# Mutating a nanobody against a cupin protein

The target is a cupin type-2 domain-containing protein from unclassified Nitrospirota.

Target sequence: MDRFPEFIRDTANAVASRYRSEGVHGYVFDGAKGAQAVLFECHAGGVSKEHVHPFDEYFLVIQGEYTLGIEGREITMKAGQEYHIPPGVPHDGRFIPGTRTINVFGGKRAEREG

Starting nanobody, numbered sequentially along the chain: QVQLVESGGGLVQAGGSLRLSCAASGSISSFLAMGWYRQAPGKQRELVAAITSGGIINYADSVKGRFTLSRDNAKNTVYLQMNSLKPEDTAVYYCNVFDDETYWGQGTQVTVSS

Co-folded model of the target and the binder:
């Protein structure tokens, strides 16, 4: 499948536009103690600018290709590959059109449209 | 946009204490995380302590039990109480705010003499 199921794509879950690029959509699900899972559909290719956050991030590429820049190196990830970013480690990324990922954060990463 | 004003650094003998303060001002729609990082000469910047919007505080293992982070929500200010200081704690300490983007203070020098 090239899109998440309809119950995930409910607009009430949608990541606010200031936390996403044009043509990239995210859907937020809350975990314990402010943690978030965000399911991304990247209809367009794009860039995640370098940033750092003081909570863990785990992510899995479902479809397409994501290139992670971290610790002075690049890691190109394809469907089925996963990565754990520890707290406080700067990272950036780039992705091709059609990329889908699931990202789990140990803290609040984004606001919903609202 | 966001301005970070740090204070409290200085020179102290091993075993001593310092208290760092960082006040954030400007337009922040969400205050997802705030805290302190440090960079010693010849080393990469590393997380020291940070608090998330959900109230979770993450400490680097090297400072647990010696440093205490606290936040004054009314003033958008975080404090880092640094006790039992060691020469290894010598670094420039940077205030950090995460709100999708990463904002840094200019840094305050902490020097611990043996």
């Amino acid at each position: 499948m090239d899109r998440f199921p309809e119950f995930i794509r409910d607009t009430a879950n949608a990541v606010a536009s200031r936390y996403r690029s044009e043509g990239v959509h995210g859907y937020v699900f809350d975990g314990a103690k402010g943690a978030q899972a965000v399911l991304f559909e990247c209809h367009a290719g794009g860039v995640s600018k370098e940033h750092v956050h003081p909570f863990d991030e785990y992510f899995l590429v479902i479809q397409g290709e994501y290139t992670l820049g971290i610790e002075g190196r690049e890691i190109t990830m394809k469907a089925g590959q996963e990565y754990h970013i520890p707290p406080g480690v700067p990272h950036d990324g780039r992705f091709i059109p059609g990329t889908r990922t699931i990202n789990v954060f140990g803290g609040k990463r984004a606001e919903r449209e609202g | 946009q966001v301005q970070l004003v740090e204070s409290g650094g200085g020179l102290v003998q091993a075993g001593g204490s310092l208290r760092l303060s960082c006040a954030a001002s400007g337009s922040i729609s969400s205050f997802l995380a705030m805290g302190w990082y440090r960079q010693a000469p010849g080393k990469q910047r590393e997380l020291v302590a940070a608090i998330t919007s959900g109230g979770i505080i993450n400490y680097a293992d090297s400072v647990k039990g010696r440093f205490t982070l606290s936040r004054d929500n009314a003033k958008n200010t975080v404090y880092l109480q640094m006790n039992s200081l060691k020469p290894e704690d010598t670094a420039v300490y940077y205030c950090n705010v995460f709100d999708d983007e990463t904002y840094w203070g200019q840094g305050t020098q902490v020097t611990v003499s043996s």

All structures and effects on binding here come from computation, not measurement.

## Variant 1

The binder's Thr52 grazes target Phe55, while its Asp100 rests against target Tyr19 and forms a salt bridge with Arg109. What happens with isoleucine in place of Thr52 and leucine in place of Asp100?

The result is a predicted gain, and both mutations are carried forward. Leu100 keeps the Tyr19 contact but gives up the salt bridge, and Ile52 skims target Pro54, Phe55, Gly106 and Gly107. Extra nonpolar surface may help, though the contacts do not clearly explain the gain.

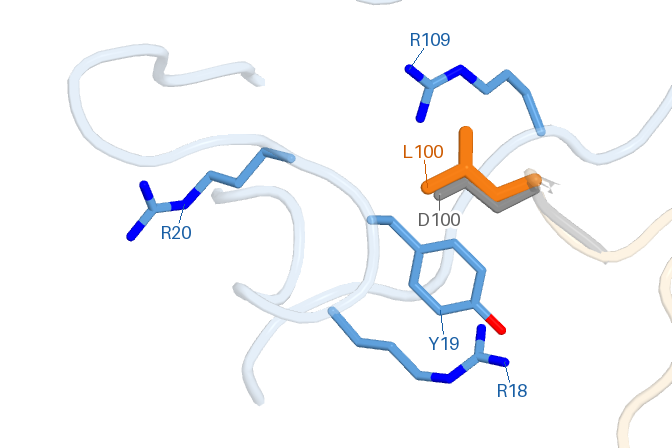
Leucine (orange) in place of Asp100 (gray), with target Tyr19 and Arg109 (blue). These views use one predicted model apiece and draw its polar contacts as dashes; the text follows the consensus of the predictions, so the two can differ.

## Variant 2

Binder Phe98 lies against target His53 and Phe55, Asp99 bonds to target Arg18 and Tyr19, and Leu100 meets Tyr19. What follows from proline in place of Phe98, lysine in place of Asp99 and phenylalanine in place of Leu100?

A large loss is predicted, with no reliable binding pose. Lysine may repel Arg18, and proline may distort the binder's CDR3 loop.

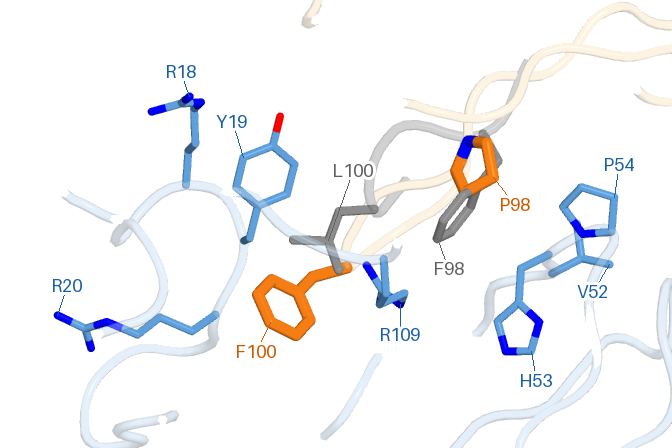
Phenylalanine and proline in place of Leu100 and Phe98, with target Tyr19 and His53.

## Variant 3

Binder Leu32 touches target Lys108 and Arg109; Thr102 touches target His51 and hydrogen-bonds to the Val52 backbone. How do glutamate in place of Leu32, arginine in place of Phe98 and phenylalanine in place of Thr102 fare?

They are expected to reduce affinity sharply, and no dependable complex emerges. Arginine may be a poor substitute for the ring that lay against target His53 and Phe55.

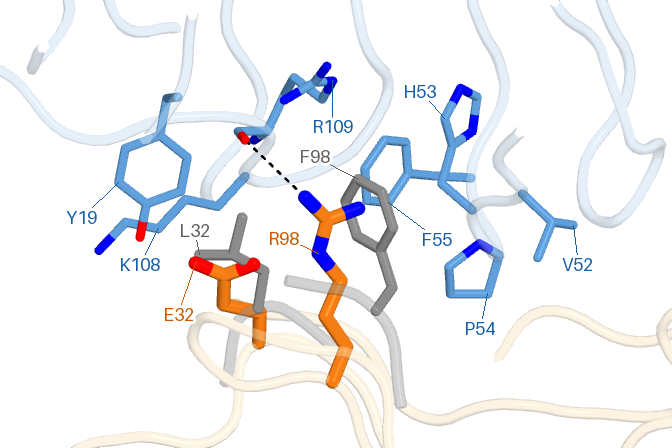
Arginine and glutamate in place of Phe98 and Leu32, with target His53, Phe55 and Lys108.

## Variant 4

Binder Ile52 skims the surface around target Phe55, and Ser53 meets target Lys108. What of tryptophan in place of Ile52, aspartate in place of Ser53, and histidine in place of both Phe98 and Thr102?

The predicted loss is large, leaving the pose uncertain. Tryptophan may be too bulky, or histidine too polar at 98, but neither is tested alone.

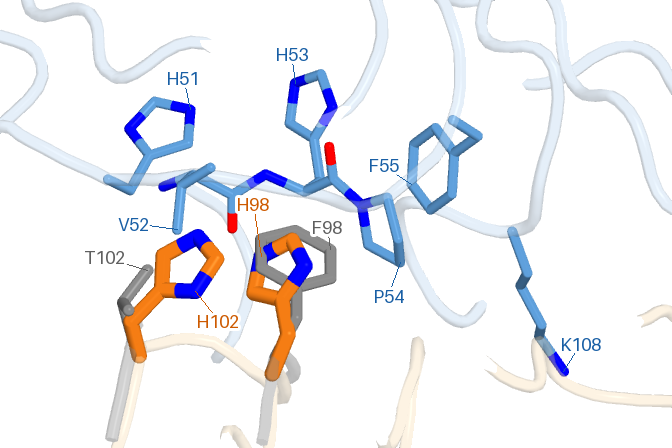
Histidines in place of Phe98 and Thr102, overlaid on the earlier pose with target His51 and His53.

## Variant 5

Binder Ala33 sits against target Pro54, while Phe98, Leu100 and Thr102 still meet target His53, Tyr19 and Val52, respectively. What comes of serine in place of both Ala33 and Thr102, leucine in place of Phe98 and tyrosine in place of Leu100?

Predicted affinity is about the same, so variant 1 remains the best design so far. Tyr100 reaches target Tyr19 and Arg20, Ser33 still meets Pro54, and Ser102 keeps the backbone hydrogen bond. Leu98 retains His53 but loses target Phe55, so gains and losses may cancel.

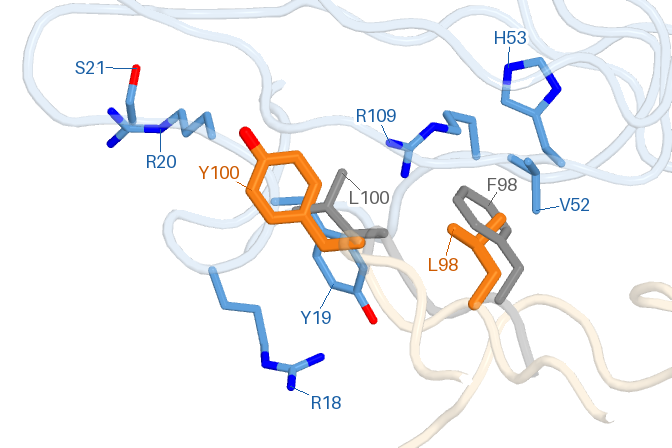
Tyrosine and leucine in place of Leu100 and Phe98, with target Tyr19, Arg20 and His53.

## Variant 6

Binder Leu32 lies along target Lys108 and Arg109, whereas Ile52 and Asn96 only brush the target, near its Phe55 and Val52. What happens with tyrosine in place of Leu32, phenylalanine in place of Ile52 and isoleucine in place of Asn96?

This set is expected to reduce affinity greatly and yields no trustworthy pose. Two new rings could crowd the interface.

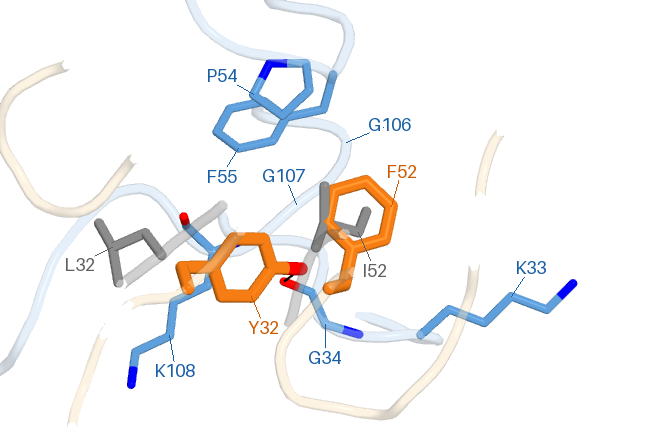
Tyrosine and phenylalanine in place of Leu32 and Ile52, with target Phe55 and Lys108.

## Variant 7

Binder Ala50 touches target Pro54, Ile56 target Lys33, and Thr102 target His51 and Val52; Glu101 has no steady partner. How does the design respond to glycine in place of Ala50, leucine in place of Ile56, aspartate in place of Glu101 and serine in place of Thr102?

Together they are expected to enhance affinity, and all four are kept. Asp101 forms a salt bridge with target Lys49, Ser102 preserves the bond to Val52's backbone, and Leu56 stays on Lys33. Gly50 recedes from Pro54 as binder Ile52 settles against it. The charge pair and this repacking may both contribute.

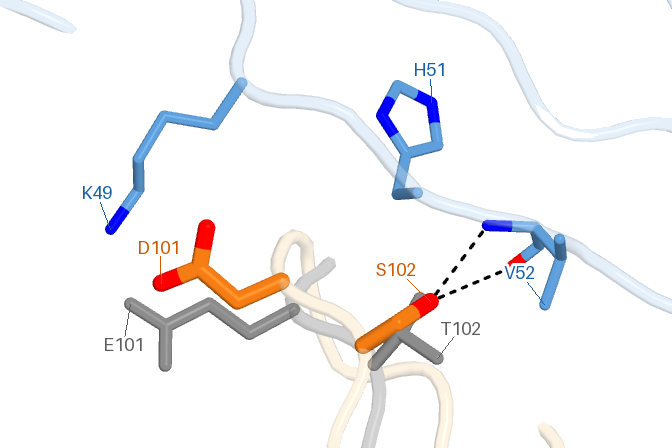
Serine and aspartate in place of Thr102 and Glu101, with target Lys49, His51 and Val52.

## Variant 8

Binder Leu32 now contacts target Tyr19 and Lys108 through Ala110, Ala33 target Pro54, and Phe98 target His51, His53, Phe55 and Arg109. What about arginine in place of Leu32, proline in place of Ala33 and isoleucine in place of Phe98?

Little change is predicted, and variant 7 stays. Arg32 bonds to the target backbone and pairs with target Glu111, while Pro33 adds packing. These benefits may be offset because Arg32 nears the like-charged Arg109, Ile98 misses Phe55 and binder Asp101 loses its salt bridge.

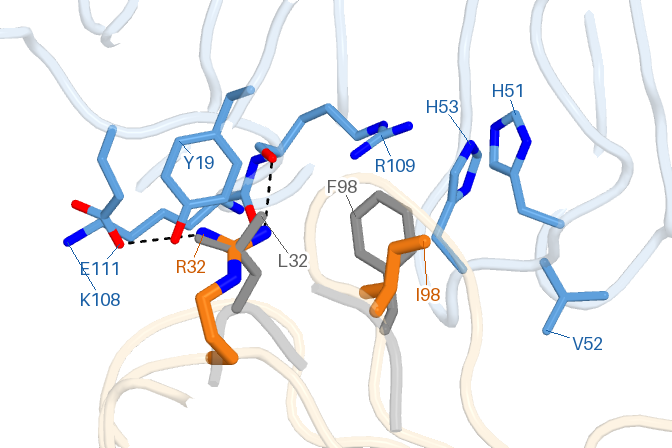
Arginine and isoleucine in place of Leu32 and Phe98, with target His53, Arg109 and Glu111.

## Variant 9

Binder Ile52 rests on target Pro54 and Phe55, Leu56 on target Lys33, and Leu100 on target Tyr19. What follows from threonine in place of Ile52, isoleucine in place of Leu56 and tyrosine in place of Leu100?

A predicted gain makes this the best design so far. Tyr100 nestles among target Arg18, Tyr19, Arg20, His51 and Arg109, hydrogen-bonding to the backbone of target Ser21 and, through its own backbone, to His51. The other mutations restore starting residues, which touch Phe55 and Lys33. A broad ring with a hydroxyl tip probably suits this site, though variant 5 suggests that the benefit depends on the surrounding residues.

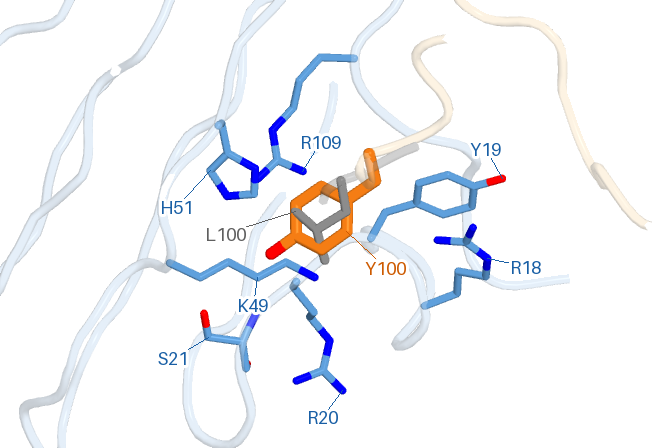
Tyrosine in place of Leu100, with target Arg18 through Ser21, His51 and Arg109.

## Variant 10

Binder Ala33 meets target Pro54 and Phe55, Gly54 grazes target Lys33, and Tyr100 and Ser102 bond to the target backbone. What results from glutamate in place of Ala33, proline in place of Gly54, and arginine in place of both Tyr100 and Ser102?

The prediction is a large loss, without a credible pose. Arg100 would probably face target arginines, and Glu33 could bury a charge against nonpolar rings.

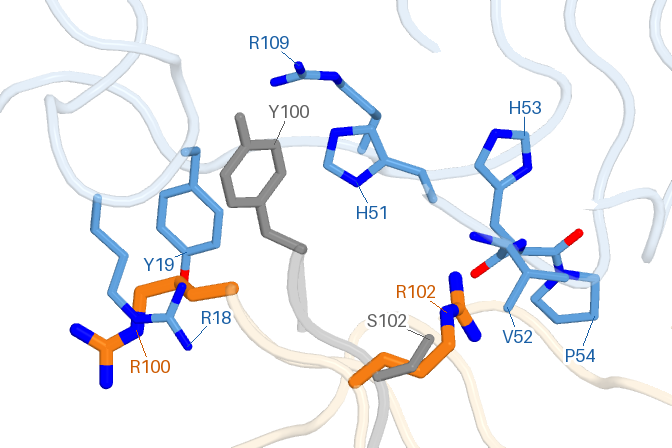
Arginines in place of Tyr100 and Ser102, overlaid on the earlier pose with target Arg18, Val52 and Arg109.

## Variant 11

Binder Leu32 touches target Tyr19, Lys108 and Arg109. Binder Asp99 and Asp101 both pair with target Arg18, the latter also with Lys49. How do methionine in place of Leu32, tyrosine in place of Asp99 and asparagine in place of Asp101 fare?

They are expected to reduce affinity. Met32 trades Tyr19 for target Ala110, Tyr99 hydrogen-bonds to target Tyr19 and Glu111, and Asn101 finds no lasting partner. The new contacts apparently cannot replace the salt bridges.

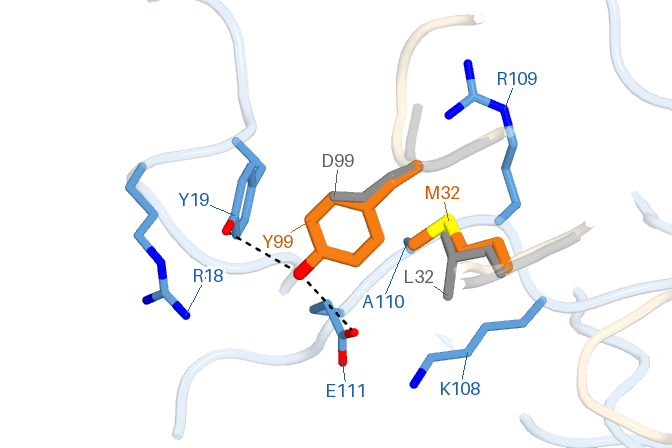
Methionine and tyrosine in place of Leu32 and Asp99, with target Arg18, Tyr19 and Glu111.

## Variant 12

Binder Ser29 brushes target Arg18 and Tyr19, Phe98 meets target His53 and Phe55, and Ser102 bonds to target Val52. What of valine in place of Ser29, tyrosine in place of Phe98 and glutamate in place of Ser102?

Modelled affinity holds roughly steady, so variant 9 is retained. Val29 makes no stable contact, but Tyr98 keeps both ring partners and Glu102 keeps the bond to Val52's backbone, which may explain the tolerance.

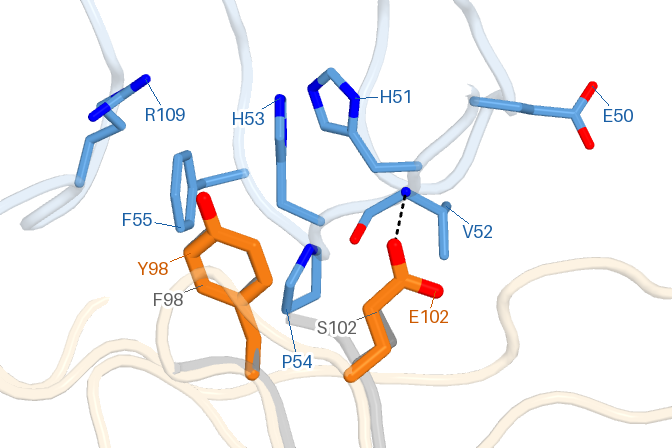
Tyrosine and glutamate in place of Phe98 and Ser102, with target Val52, His53 and Phe55.

## Variant 13

Binder Ser53 grazes target Lys108, while Asn58, Tyr100 and Tyr103 hydrogen-bond to target Pro54, Ser21 and Arg18, respectively. What happens with glycine in place of Ser53, leucine in place of Asn58, valine in place of Tyr100 and glutamine in place of Tyr103?

A large predicted loss follows. Those hydrogen bonds vanish, as do binder Asp101's salt bridges, and Val100 reaches only target Arg18 and Tyr19. Dismantling this polar network is the likely cause.

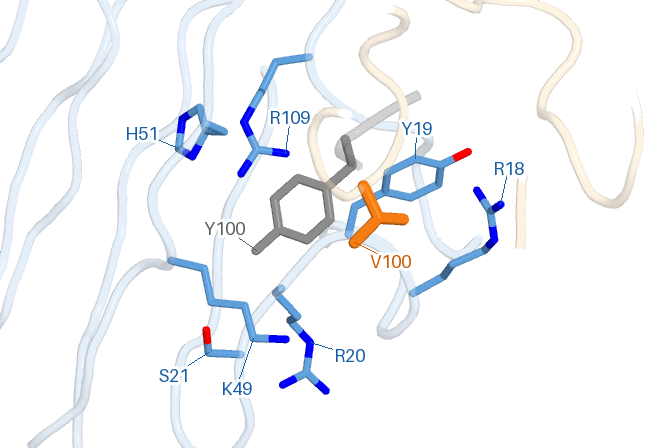
Valine in place of Tyr100, with target Arg18, Tyr19 and Ser21.

## Variant 14

Binder Ala33 fits against target Pro54 and Phe55, and Ser53 just reaches target Lys108. What comes of phenylalanine in place of Ala33 and tryptophan in place of Ser53?

The pair is expected to reduce affinity severely, and the binder cannot be placed reliably. One or both sites probably lack room for a large ring; the tolerated replacements at 33, serine and proline, are compact.

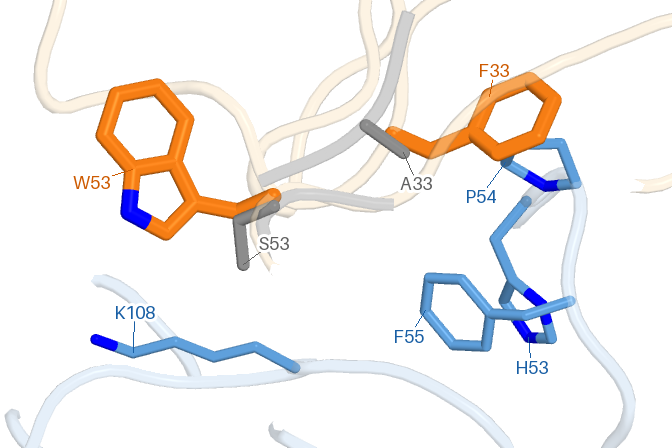
Phenylalanine and tryptophan in place of Ala33 and Ser53, overlaid on the earlier pose with target Pro54, Phe55 and Lys108.

## Variant 15

Binder Leu32 and Tyr100 both touch target Tyr19 and Arg109, Thr52 meets target Phe55 and Gly107, and Asp101 pairs with target Arg18 and Lys49. What about phenylalanine in place of Leu32, serine in place of Thr52, asparagine in place of Tyr100 and threonine in place of Asp101?

The outcome is a predicted loss. Phe32 spreads further and Asn100 bonds to Arg109 and Arg18's backbone, but Ser52 loosens and Thr101 disengages. Losing the tyrosine's packing and the salt bridges probably outweighs the additions.

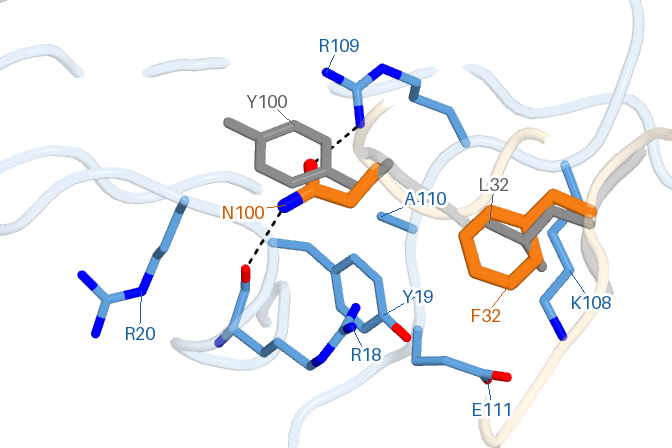
Asparagine and phenylalanine in place of Tyr100 and Leu32, with target Arg18, Tyr19 and Arg109.

## Variant 16

Binder Ser53 and Gly54 skim target Lys108 and Lys33, while Tyr100 and Ser102 bond to target Ser21 and Val52. What follows from glutamate in place of Ser53, glutamine in place of Gly54, glycine in place of Tyr100 and isoleucine in place of Ser102?

These mutations are expected to reduce affinity. Glu53 pairs with Lys108 but nears target Glu111, and Gln54 leans on Lys33. That seems too little to compensate when Gly100 vacates the ring's site and Ile102 loses the hydrogen bond.

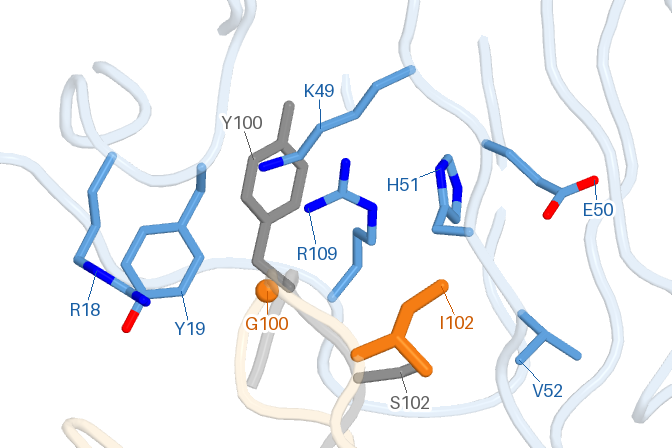
Glycine and isoleucine in place of Tyr100 and Ser102, with target Tyr19, His51 and Val52.

## Variant 17

Binder Ser30 hydrogen-bonds to target Glu111, and Asn58 to the backbone of target Pro54. How do leucine in place of Ser30 and tyrosine in place of Asn58 fare?

A loss is predicted. Leu30 still touches Glu111 and Tyr58 rests on target Pro87, but both hydrogen bonds are gone, suggesting that packing cannot replace at least one of them.

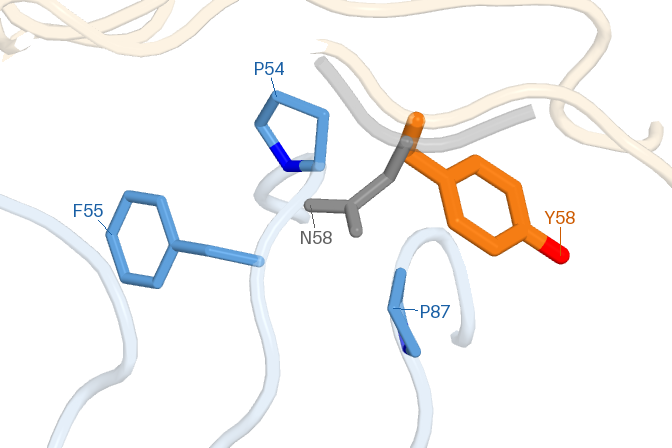
Tyrosine in place of Asn58, with target Pro54, Phe55 and Pro87.

## Variant 18

Binder Leu32, Ile56, Asn58 and Asp101 have partners that include target Lys108, Lys33, Pro54 and Lys49, respectively. What results from tyrosine in place of Leu32, threonine in place of Ile56, lysine in place of Asn58 and asparagine in place of Asp101?

The predicted loss is large, although Lys58 gains a salt bridge with target Asp56. Tyr32 loses target Tyr19, Thr56 scarcely reaches Lys33, and the Pro54 hydrogen bond and Asp101's salt bridges disappear. These costs probably add up.

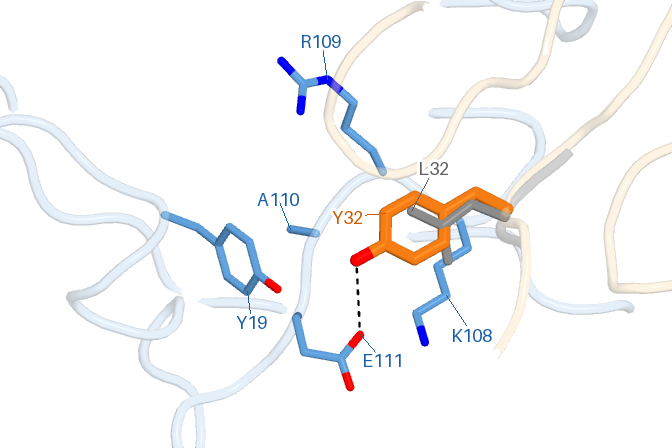
Tyrosine in place of Leu32, with target Tyr19, Lys108 and Arg109.

## What the target asks of a binder

Variant 9 is best overall, with a confidently modelled interface and a large predicted gain over the start. It carries glycine in place of Ala50, tyrosine in place of Asp100, aspartate in place of Glu101 and serine in place of Thr102.

Final sequence: QVQLVESGGGLVQAGGSLRLSCAASGSISSFLAMGWYRQAPGKQRELVAGITSGGIINYADSVKGRFTLSRDNAKNTVYLQMNSLKPEDTAVYYCNVFDYDSYWGQGTQVTVSS

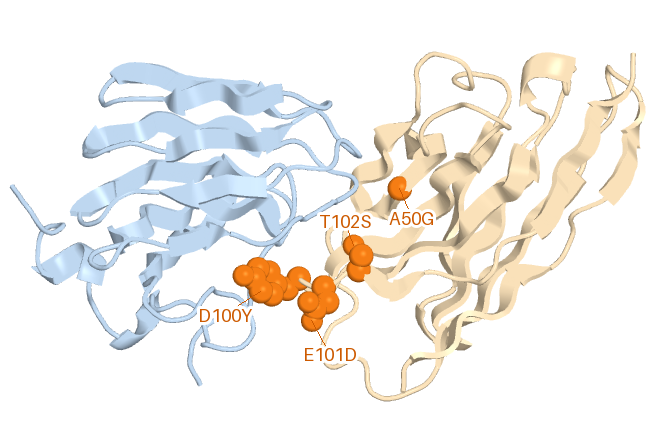
The final complex, with the target pale blue, the binder pale orange and side chains changed from the start as orange spheres.

The predictions favor a CDR3 with tyrosine at 100, lying among target Arg18 through Ser21, His51 and Arg109, flanked by aspartates at 99 and 101 that complement target Arg18 and Lys49. They favor an aromatic or aliphatic residue at 98 against target His53, and a residue at 102 that hydrogen-bonds to the backbone of target Val52.

Elsewhere on the binder, they favor a compact residue at 33, nonpolar packing from Leu32 and Ile56, and the hydrogen bonds of Ser30 and Asn58. Framework residues Tyr37, Leu47 and Trp104 also contact the target but go untested.

The predictions disfavor positive charge at binder positions 98 to 100, large rings at 33, 52 or 53, and removal of the acid at 101. Every variant combines mutations, so each of these preferences remains an inference.